The binder covers a patch of RimI, a ribosomal protein S18 acetylase from Lachnospiraceae, where a helix displaying tyrosines, a threonine and an isoleucine lies beside strands and a loop bearing charged side chains. All structures and binding effects described here are predicted by computation, and none has been measured in a laboratory.

Target sequence: MGIRRAEEKDMKRVLKLLSEVLEIHAKIRPDIFVSGTTKYSDEELREIFLDDGKPVFVAVDDVDEVLGYVFCEIKEMPKRPFMQSYKMLYIDDLCVDENARGQHIGKQLYEYVLDYARTIGCYEVMLNVWEGNDRAKAFYHKVGMKVKETHMEVIL

Starting binder, a 94-residue minibinder: SIDEAFKEIEEIIERAPNPSILLDGLRSVRRKVRKLFSEASSEGRRRIIAFLELAMKAIEKKGYSDKDKAEHAKVLASMVDKEDQEELLRRLLQ

Backbone model:
């Protein structure tokens, strides 16, 4: 198992996993996420793979097949008179192939991202988890993430 | 600024725990350095090229494989204008 930058040859496997993640969210919030749709067109995903500000890393097996991914975005917070300025890494999506679970691939992808974020001078790594996604919440808590802020809603 | 970009690259080389993260760290600043190079005076461009050669010397001291160092050199060379990339890459791989 190794971790590397995602490449065009990985697109079919990455798109399959993206679709599975979308279905998880559509099950949790069908009022927000549309089952059976795609998050990215092929062209959009190719552009993301080439964007150094939005790195996608893949975990691969010994035959170079994708076992999981993490979508990142590097954000530099603009200088504000009332806030500290800092760089952060946002995890947009982290997914492990169902057949590869139990091999700590999610933790290895997460730890790779922490090492990467430290190397490029990020103050923090953050993400959002949708309410109702209990498996994701449990995973991120187990690897040491803490609640930073909470978004609240009332549906009208 | 050029000096801020140099400091950022130096910190990436120092902090990276392995050649794969070093590669990705260098990629993270590539667009910024390309912009600085394209906008720089002739003197600024020479300063950037000289710095990239020094950065490669610092990478060589980390003791990585020739394959990994070749990949790092390719990313460094990609930070300058296209017409300069092949010559810079040859110098970085010496």
């Amino acid at each position: 198992m190794g971790i590397r930058r995602a490449e065009e040859k990985d697109m079919k496997r990455v798109l399959k996993l993206l679709s599975e993640v979308l279905e998880i969210h559509a099950k949790i919030r069908p009022d927000i996420f549309v089952s059976g749709t795609t998050k990215y067109s092929d062209e959009e995903l190719r552009e993301i793979f080439l964007d150094d500000g939005k790195p996608v890393f893949v975990a691969v097996d010994d035959v170079d097949e994708v076992l999981g991914y993490v979508f990142c975005e590097i954000k530099e917070m603009p200088k504000r008179p009332f806030m500290q300025s800092y760089k952060m890494l946002y995890i947009d999506d982290l997914c492990v192939d169902e057949n590869a679970r139990g091999q700590h691939i999610g933790k290895q992808l997460y730890e790779y991202v922490l090492d990467y974020a430290r190397t490029i001078g990020c103050y923090e790594v953050m993400l959002n988890v949708w309410e109702g996604n209990d498996r994701a919440k449990a995973f991120y808590h187990k690897v040491g993430m803490k609640v930073k802020e909470t978004h609240m809603e009332v549906i009208l | 600024s050029i000096d801020e970009a140099f400091k950022e690259i130096e910190e990436i080389i120092e902090r990276a725990p392995n050649p794969s993260i070093l590669l990705d760290g260098l990629r993270s600043v590539r667009r910024k350095v390309r912009k600085l190079f394209s906008e720089a005076s002739s003197e600024g461009r020479r300063r950037i090229i000289a710095f990239l050669e020094l950065a490669m010397k610092a990478i060589e001291k980390k003791g990585y494989s020739d394959k990994d160092k070749a990949e790092h050199a390719k990313v460094l060379a990609s930070m300058v204008d296209k017409e300069d990339q092949e010559e810079l890459l040859r110098r970085l791989l010496q």

The binder meets this surface with its first two helices and the loop between them. From helix 1, Glu8 forms a salt bridge with target Lys87, while Ile12 and Arg15 rest against target Thr119. Pro17, in the loop, lies on target Asp115. From helix 2, Ser20 hydrogen-bonds to target Tyr112, and Ile21 nestles among target Tyr112, Asp115, Tyr116 and Thr119. Binder Asp24 sits against target Phe57 and Tyr116 and also hydrogen-bonds to Tyr112. Further along, binder Arg27 lies near the like-charged target Arg5, and binder Arg30 and Arg31 pair with target Asp52 and Asp51, respectively.

Mutations are always in the binder. Each mutant is compared with the parent, the best design up to that point.

Owing to Leu93→Gln, the complex is predicted to stay about as stable as before. Position 93 is in helix 5, and neither the leucine nor the polar glutamine keeps up any contact with the target. Elsewhere, binder Arg27 settles against target Asp52 without an evident benefit. The starting design remains the parent.

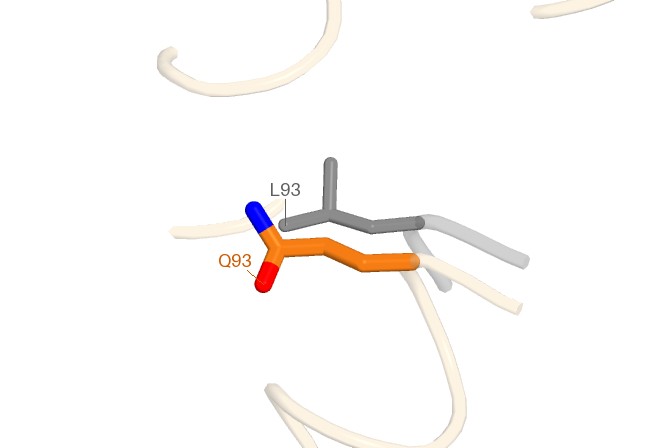
Leu93→Gln, with no target residue near enough to draw; close-ups show the old side chain in gray, the new one in orange and target residues in blue. The close-ups each come from a single predicted structure, whose polar contacts are dashed; the text follows the consensus of the predictions, so the two can differ.

Given Asp3→Glu, Ala40→Gly and Ala50→Gly, the mutant is expected to surpass the parent in binding the target. The sites lie in helix 1, a loop and helix 3, respectively, and none engages the target before or after. Binder Arg15 does gain a hydrogen bond to the backbone of target Thr119, which could reflect a small shift in how the binder sits. The contacts offer no direct explanation, and no single mutation can be credited. All three carry forward into the new parent.

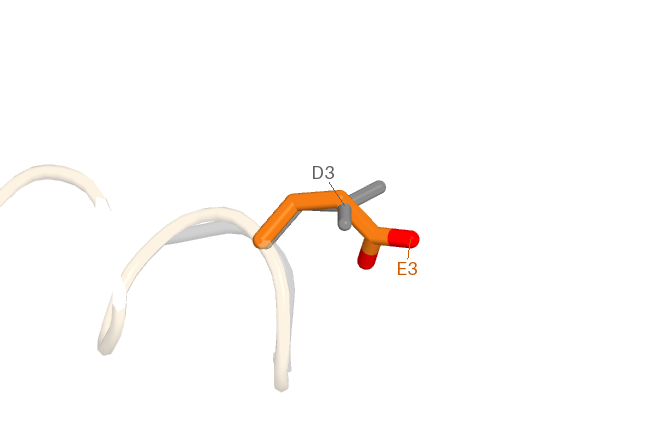
Asp3→Glu, with no target residue close enough to be shown.

If Ala16→Tyr is made, the binder is predicted to bind the target far worse. Ala16, in the loop between helices 1 and 2, only grazes target Thr119. With tyrosine there, no reliable bound arrangement emerges, so there are no new contacts to inspect. A plausible reading is that the loop runs too close to the target helix to accommodate an aromatic ring. Alanine stays.

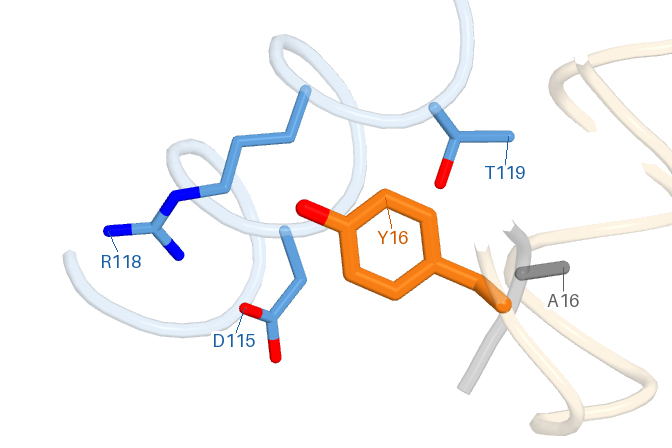
Ala16→Tyr beside target Asp115, Arg118 and Thr119.

Owing to Ile12→Lys, the modelled complex weakens sharply. Isoleucine offers a branched, nonpolar surface from helix 1 to target Thr119, whereas the lysine mutant cannot be placed on the target with any confidence. Lysine probably suits this spot poorly because it trades compact packing for a flexible chain whose charged tip needs water or an acidic partner. The parent keeps Ile12.

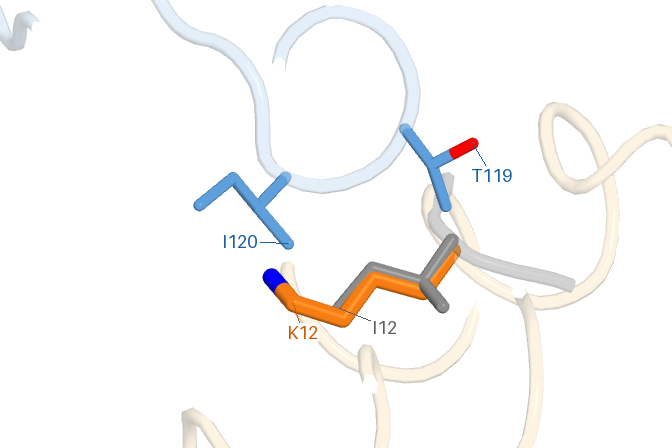
Ile12→Lys next to target Thr119 and Ile120.

Given Glu11→Gln, Ser20→Arg and Ile21→Tyr, the mutant is expected to fall far short of the parent in binding. In helix 2, Arg20 leans on target Tyr112 but lacks the hydrogen bond that serine made. Tyr21 still meets target Tyr112, Asp115 and Tyr116, yet lets go of Thr119, and position 11 in helix 1 loses its faint touch on that threonine too.

The disturbance spreads: binder Arg15 loses its hydrogen bond to the Thr119 backbone, and binder Pro17 leaves target Asp115. Target Glu76 now pairs with binder Lys32 but also comes near the like-charged binder Glu8. The bulkier side chains may be levering the binder off the target helix, although the mutations cannot be judged separately. None is kept.

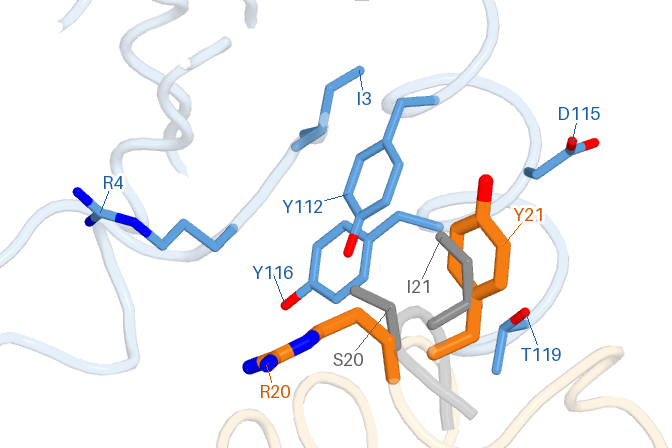
Ile21→Tyr and Ser20→Arg with target residues including Tyr112, Asp115, Tyr116 and Thr119.

If Asp24→Glu is made, the binder is predicted to bind the target better. Aspartate at this helix 2 position lies against target Phe57 and Tyr116 and hydrogen-bonds to Tyr112. Glutamate gives up the hydrogen bond, keeps both aromatic neighbours, and reaches target Arg5, lying along it and forming a salt bridge. The extra methylene seems to carry the negative charge just far enough to meet the arginine. This mutant becomes the parent.

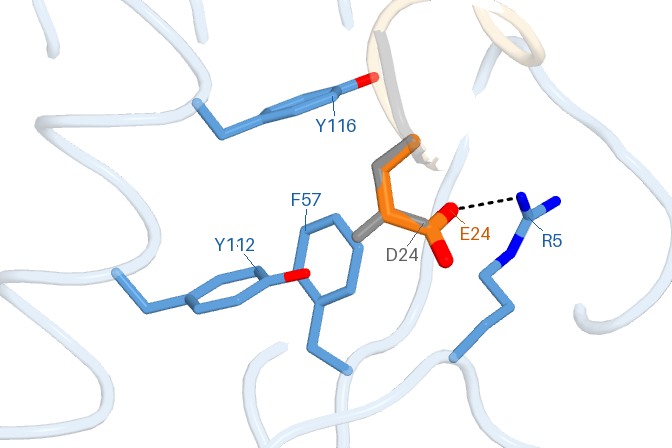
Asp24→Glu among target Arg5, Phe57, Tyr112 and Tyr116.

Owing to Ser20→Ile, Gly25→Val and Ser28→Leu, the complex is predicted to weaken greatly. All three sites are in helix 2. Gly25 only skims target Tyr116 and Ile120, while valine presses on both and on Thr119. Ser28 brushes target Asp52, Ile74, Tyr116 and Ile120, while leucine sits firmly against the last three. Binder Arg27 also moves away from target Arg5.

These look like gains, but Ile20 cannot hydrogen-bond to target Tyr112 and scarcely reaches it. That loss, crowding at positions 25 and 28, or both may outweigh the added nonpolar contact. The parent is unchanged.

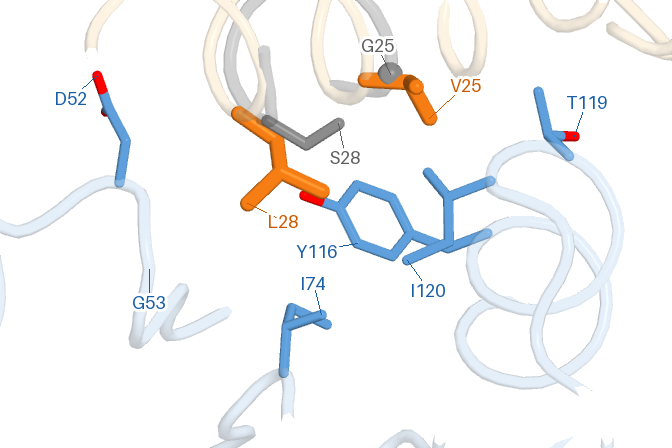
Ser28→Leu and Gly25→Val facing target residues including Ile74, Tyr116, Thr119 and Ile120.

Given Leu23→Ala, Ala55→Val and Lys74→Arg, the mutant is expected to roughly equal the parent in binding. These positions, in helices 2, 3 and 4, have no lasting contact with the target in either form, which fits the neutral result. The mutations are not carried forward.

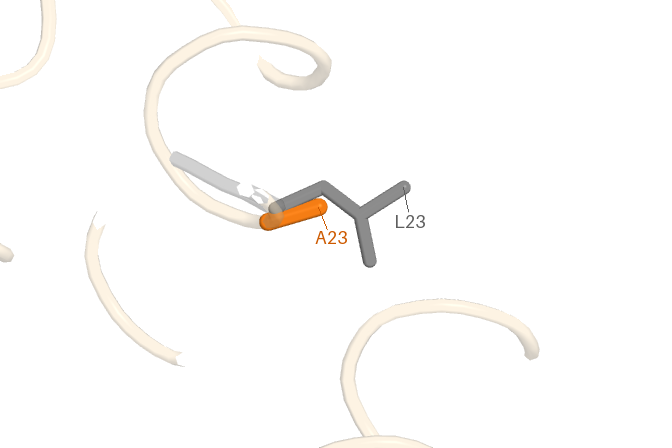
Leu23→Ala, with no target residue within drawing range.

If Glu24→Asn is made, predicted binding gets worse. Asparagine behaves much like the original aspartate, resting on target Phe57 and Tyr116 and hydrogen-bonding to Tyr112. Being shorter than glutamate and uncharged, it loses both the packing and the salt bridge with target Arg5. This supports the inference that reaching the arginine is worth more than the bond to the tyrosine. Glu24 stays.

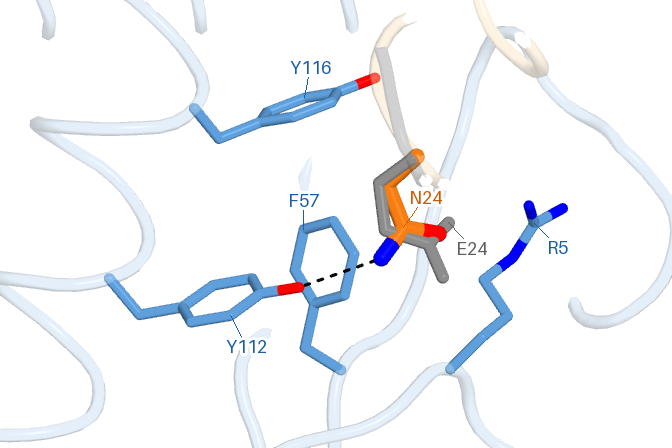
Glu24→Asn with target Arg5, Phe57, Tyr112 and Tyr116.

Owing to Glu10→Ala, the computed complex weakens markedly. Position 10 is in helix 1, but neither side chain makes a sustained contact with the target, so the interface does not explain the drop. The parent retains Glu10.

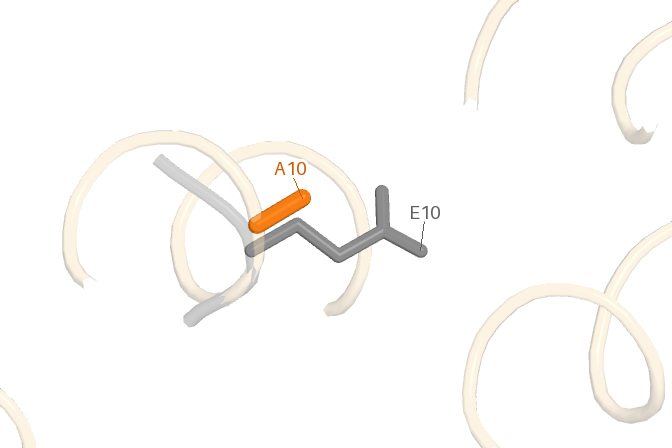
Glu10→Ala, with no target residue near enough to appear.

Given Glu10→Ala together with Arg31→Ser and Asp66→Glu, the mutant is expected to bind about as well as the parent. Position 10 and position 66, in helix 4, stay clear of the target. Arg31 in helix 2 no longer holds its starting salt bridge in the parent, and serine there just brushes target Asp52. Either the companion mutations compensate for Ala10, or its large penalty alone is not a dependable result. The contacts cannot settle which, and the parent stands.

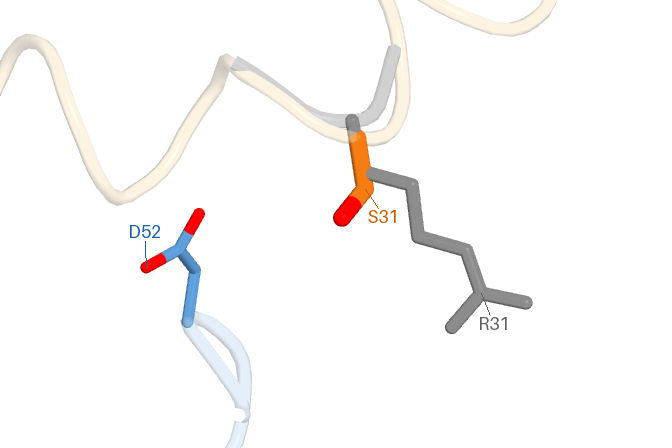
Arg31→Ser near target Asp52.

If Leu23→Ala is made alone, predicted binding is essentially unchanged. Although it adjoins Glu24 in helix 2, neither leucine nor alanine engages the target. This agrees with the earlier triple mutant containing Ala23 and suggests that the larger side chain is dispensable for binding. With nothing gained, leucine is retained.

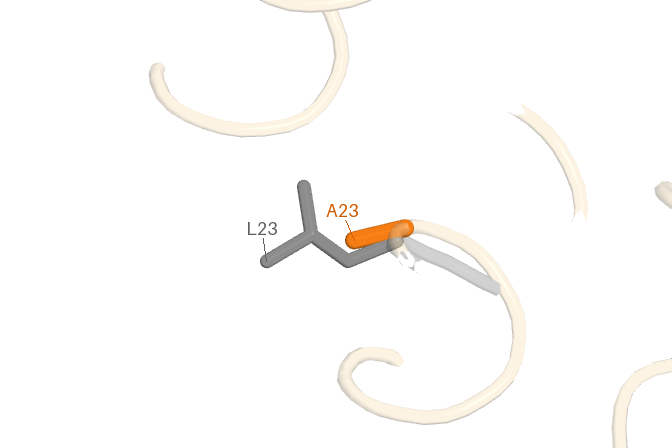
Leu23→Ala as a single mutation, with no target residue close enough to draw.

Owing to Glu24→Arg, Gly25→Ile and Ser28→Asp, the complex is predicted to be much weaker. No trustworthy docked arrangement is found, so any explanation rests on the parent's contacts along helix 2. Arg24 would replace the salt bridge to target Arg5 with a like charge. Ile25 would add bulk where glycine skims target Tyr116 and Ile120, and Asp28 would bring a charge to a largely nonpolar patch. Any of these could contribute, and all are dropped.

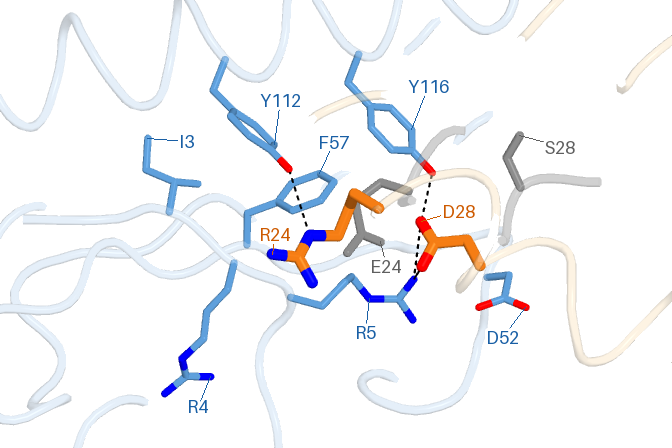
Glu24→Arg and Ser28→Asp with target residues including Arg5, Asp52, Phe57 and Tyr116.

Given Ser20→Pro, the mutant is expected to fall short of the parent in binding. Serine hydrogen-bonds to target Tyr112, while proline hardly meets the ring. Proline also lacks a backbone NH and may alter the beginning of helix 2. Arginine, isoleucine and proline at this position all lose the hydrogen bond, which suggests that it matters, though only proline is tested alone. Ser20 remains.

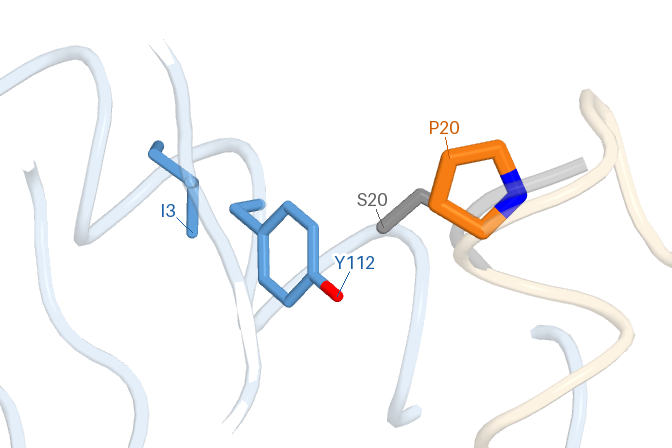
Ser20→Pro near target Ile3 and Tyr112.

If Ile12→Tyr, Ile21→Val and Ser28→Asp are made, the binder is predicted to bind far worse. Tyr12 preserves the packing that isoleucine has in this parent, on target Thr119 and Ile120, and adds a hydrogen bond to target Lys87. Val21 keeps the same neighbours as isoleucine, though with one carbon fewer to fill the space. Asp28 lies against target Ile120 and forms a salt bridge with Lys87.

Meanwhile, binder Glu8 loses its own salt bridge to that lysine. The new polar contacts may therefore merely displace an existing one, while valine may fit more loosely. The individual costs are unresolved, and the parent stays.

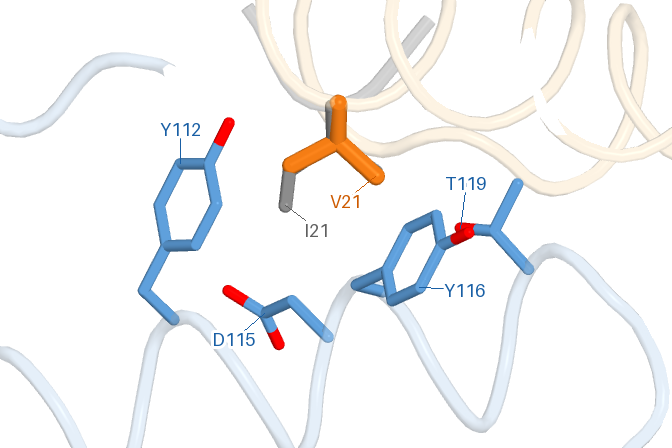
Ile21→Val against target Tyr112, Asp115, Tyr116 and Thr119.

Owing to Arg15→Lys, Glu24→Asp and Gly25→Ala, the modelled complex holds about as well as before. Lys15 rests on target Thr119 as arginine does. Asp24 gives up target Arg5 and recovers its hydrogen bond to Tyr112, and the methyl group of Ala25 settles against Thr119. Elsewhere, binder Ser20 makes a hydrogen bond to Tyr112 involving the backbone, and binder Arg30 approaches the like-charged Arg5.

Since glutamate alone is predicted to improve on aspartate, the other mutations may be offsetting the reversal, perhaps through the modest new packing at position 25. The salt bridge to Arg5 thus appears helpful without being essential. The parent is not replaced.

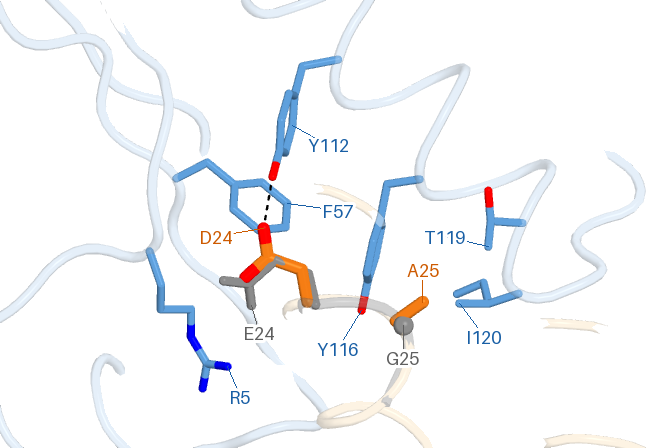
Glu24→Asp and Gly25→Ala with target residues including Arg5, Tyr112, Tyr116 and Thr119.

Given Glu71→Arg, the mutant is expected to match the parent closely in binding. The mutation reverses a charge in helix 4, but neither side chain interacts steadily with the target, so the new charge presumably has little to act on. Glu71 is kept.

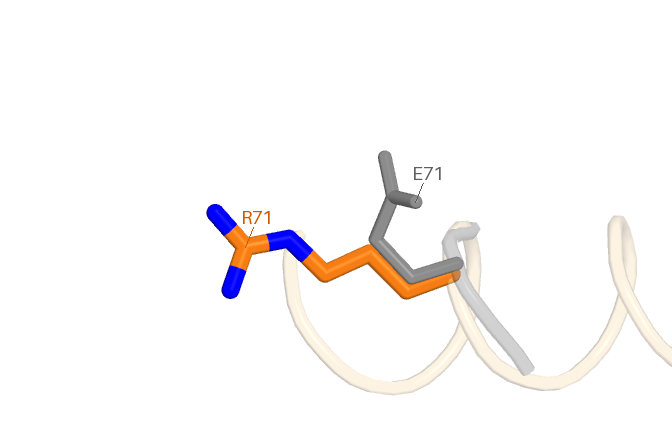
Glu71→Arg, with no target residue lying near enough to show.

If Ile12→Tyr, Ala16→Ser and Pro17→Leu are made, predicted binding becomes far worse. In the loop, Ser16 grazes target Thr119 as alanine does, and Leu17 takes over proline's contact with target Asp115. Tyr12 again lies on target Thr119 and Ile120 and hydrogen-bonds to Lys87, and again binder Glu8 loses its salt bridge. The recurrence suggests that tyrosine interferes with that pairing, though it is never tested alone and removing proline could also loosen the loop. These mutations are discarded.

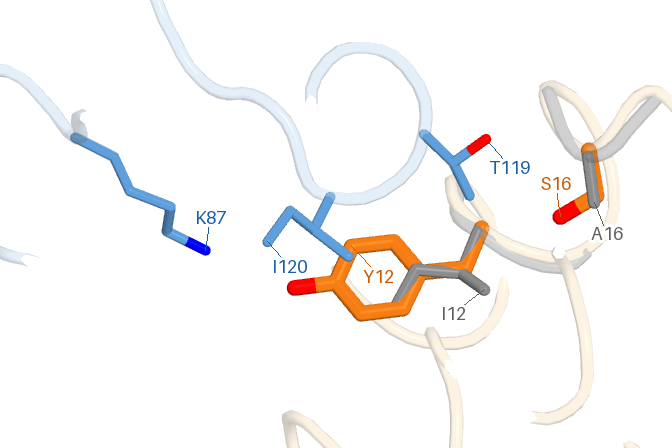
Ile12→Tyr and Ala16→Ser near target Lys87, Thr119 and Ile120.

The best design overall carries Asp3→Glu, Ala40→Gly, Ala50→Gly and Asp24→Glu. It is predicted to bind better than the starting design, and its interface is modelled with confidence.

Final sequence: SIEEAFKEIEEIIERAPNPSILLEGLRSVRRKVRKLFSEGSSEGRRRIIGFLELAMKAIEKKGYSDKDKAEHAKVLASMVDKEDQEELLRRLLQ

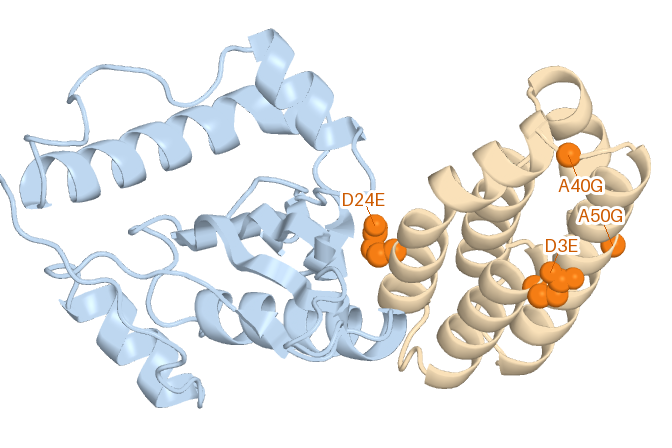
The whole final complex, with the target in pale blue, the binder in pale orange and the side chains that differ from the start as orange spheres.

The predictions favor a binder that fits closely along the target helix from Tyr112 to Ile120. Branched nonpolar side chains carry the centre, with binder Ile12 on target Thr119 and Ile120, and binder Ile21 among target Tyr112, Asp115, Tyr116 and Thr119. Between them, the preferred design has a long basic side chain at position 15, a small residue at 16, proline at 17, and serine at 20 to hydrogen-bond to target Tyr112. At position 24, glutamate is favored because it appears long enough to lie on target Phe57 and Tyr116 while pairing with Arg5. Binder Glu8 and Arg30 add salt bridges to target Lys87 and Asp52, though neither position is tested directly.

The predictions argue against lysine at position 12, tyrosine at 16, proline at 20 and asparagine at 24. On the weaker evidence of combined mutations, they also discourage tyrosine at 12 or 21, arginine at 24, anything bulkier than alanine at 25, and leucine or aspartate at 28. Mutations away from the interface are mostly neutral, with exceptions that the contacts leave unexplained. On this surface, the modelled designs fare best when they preserve the close fit and existing polar pairs, and extra contacts from bulkier side chains are no assurance of improvement.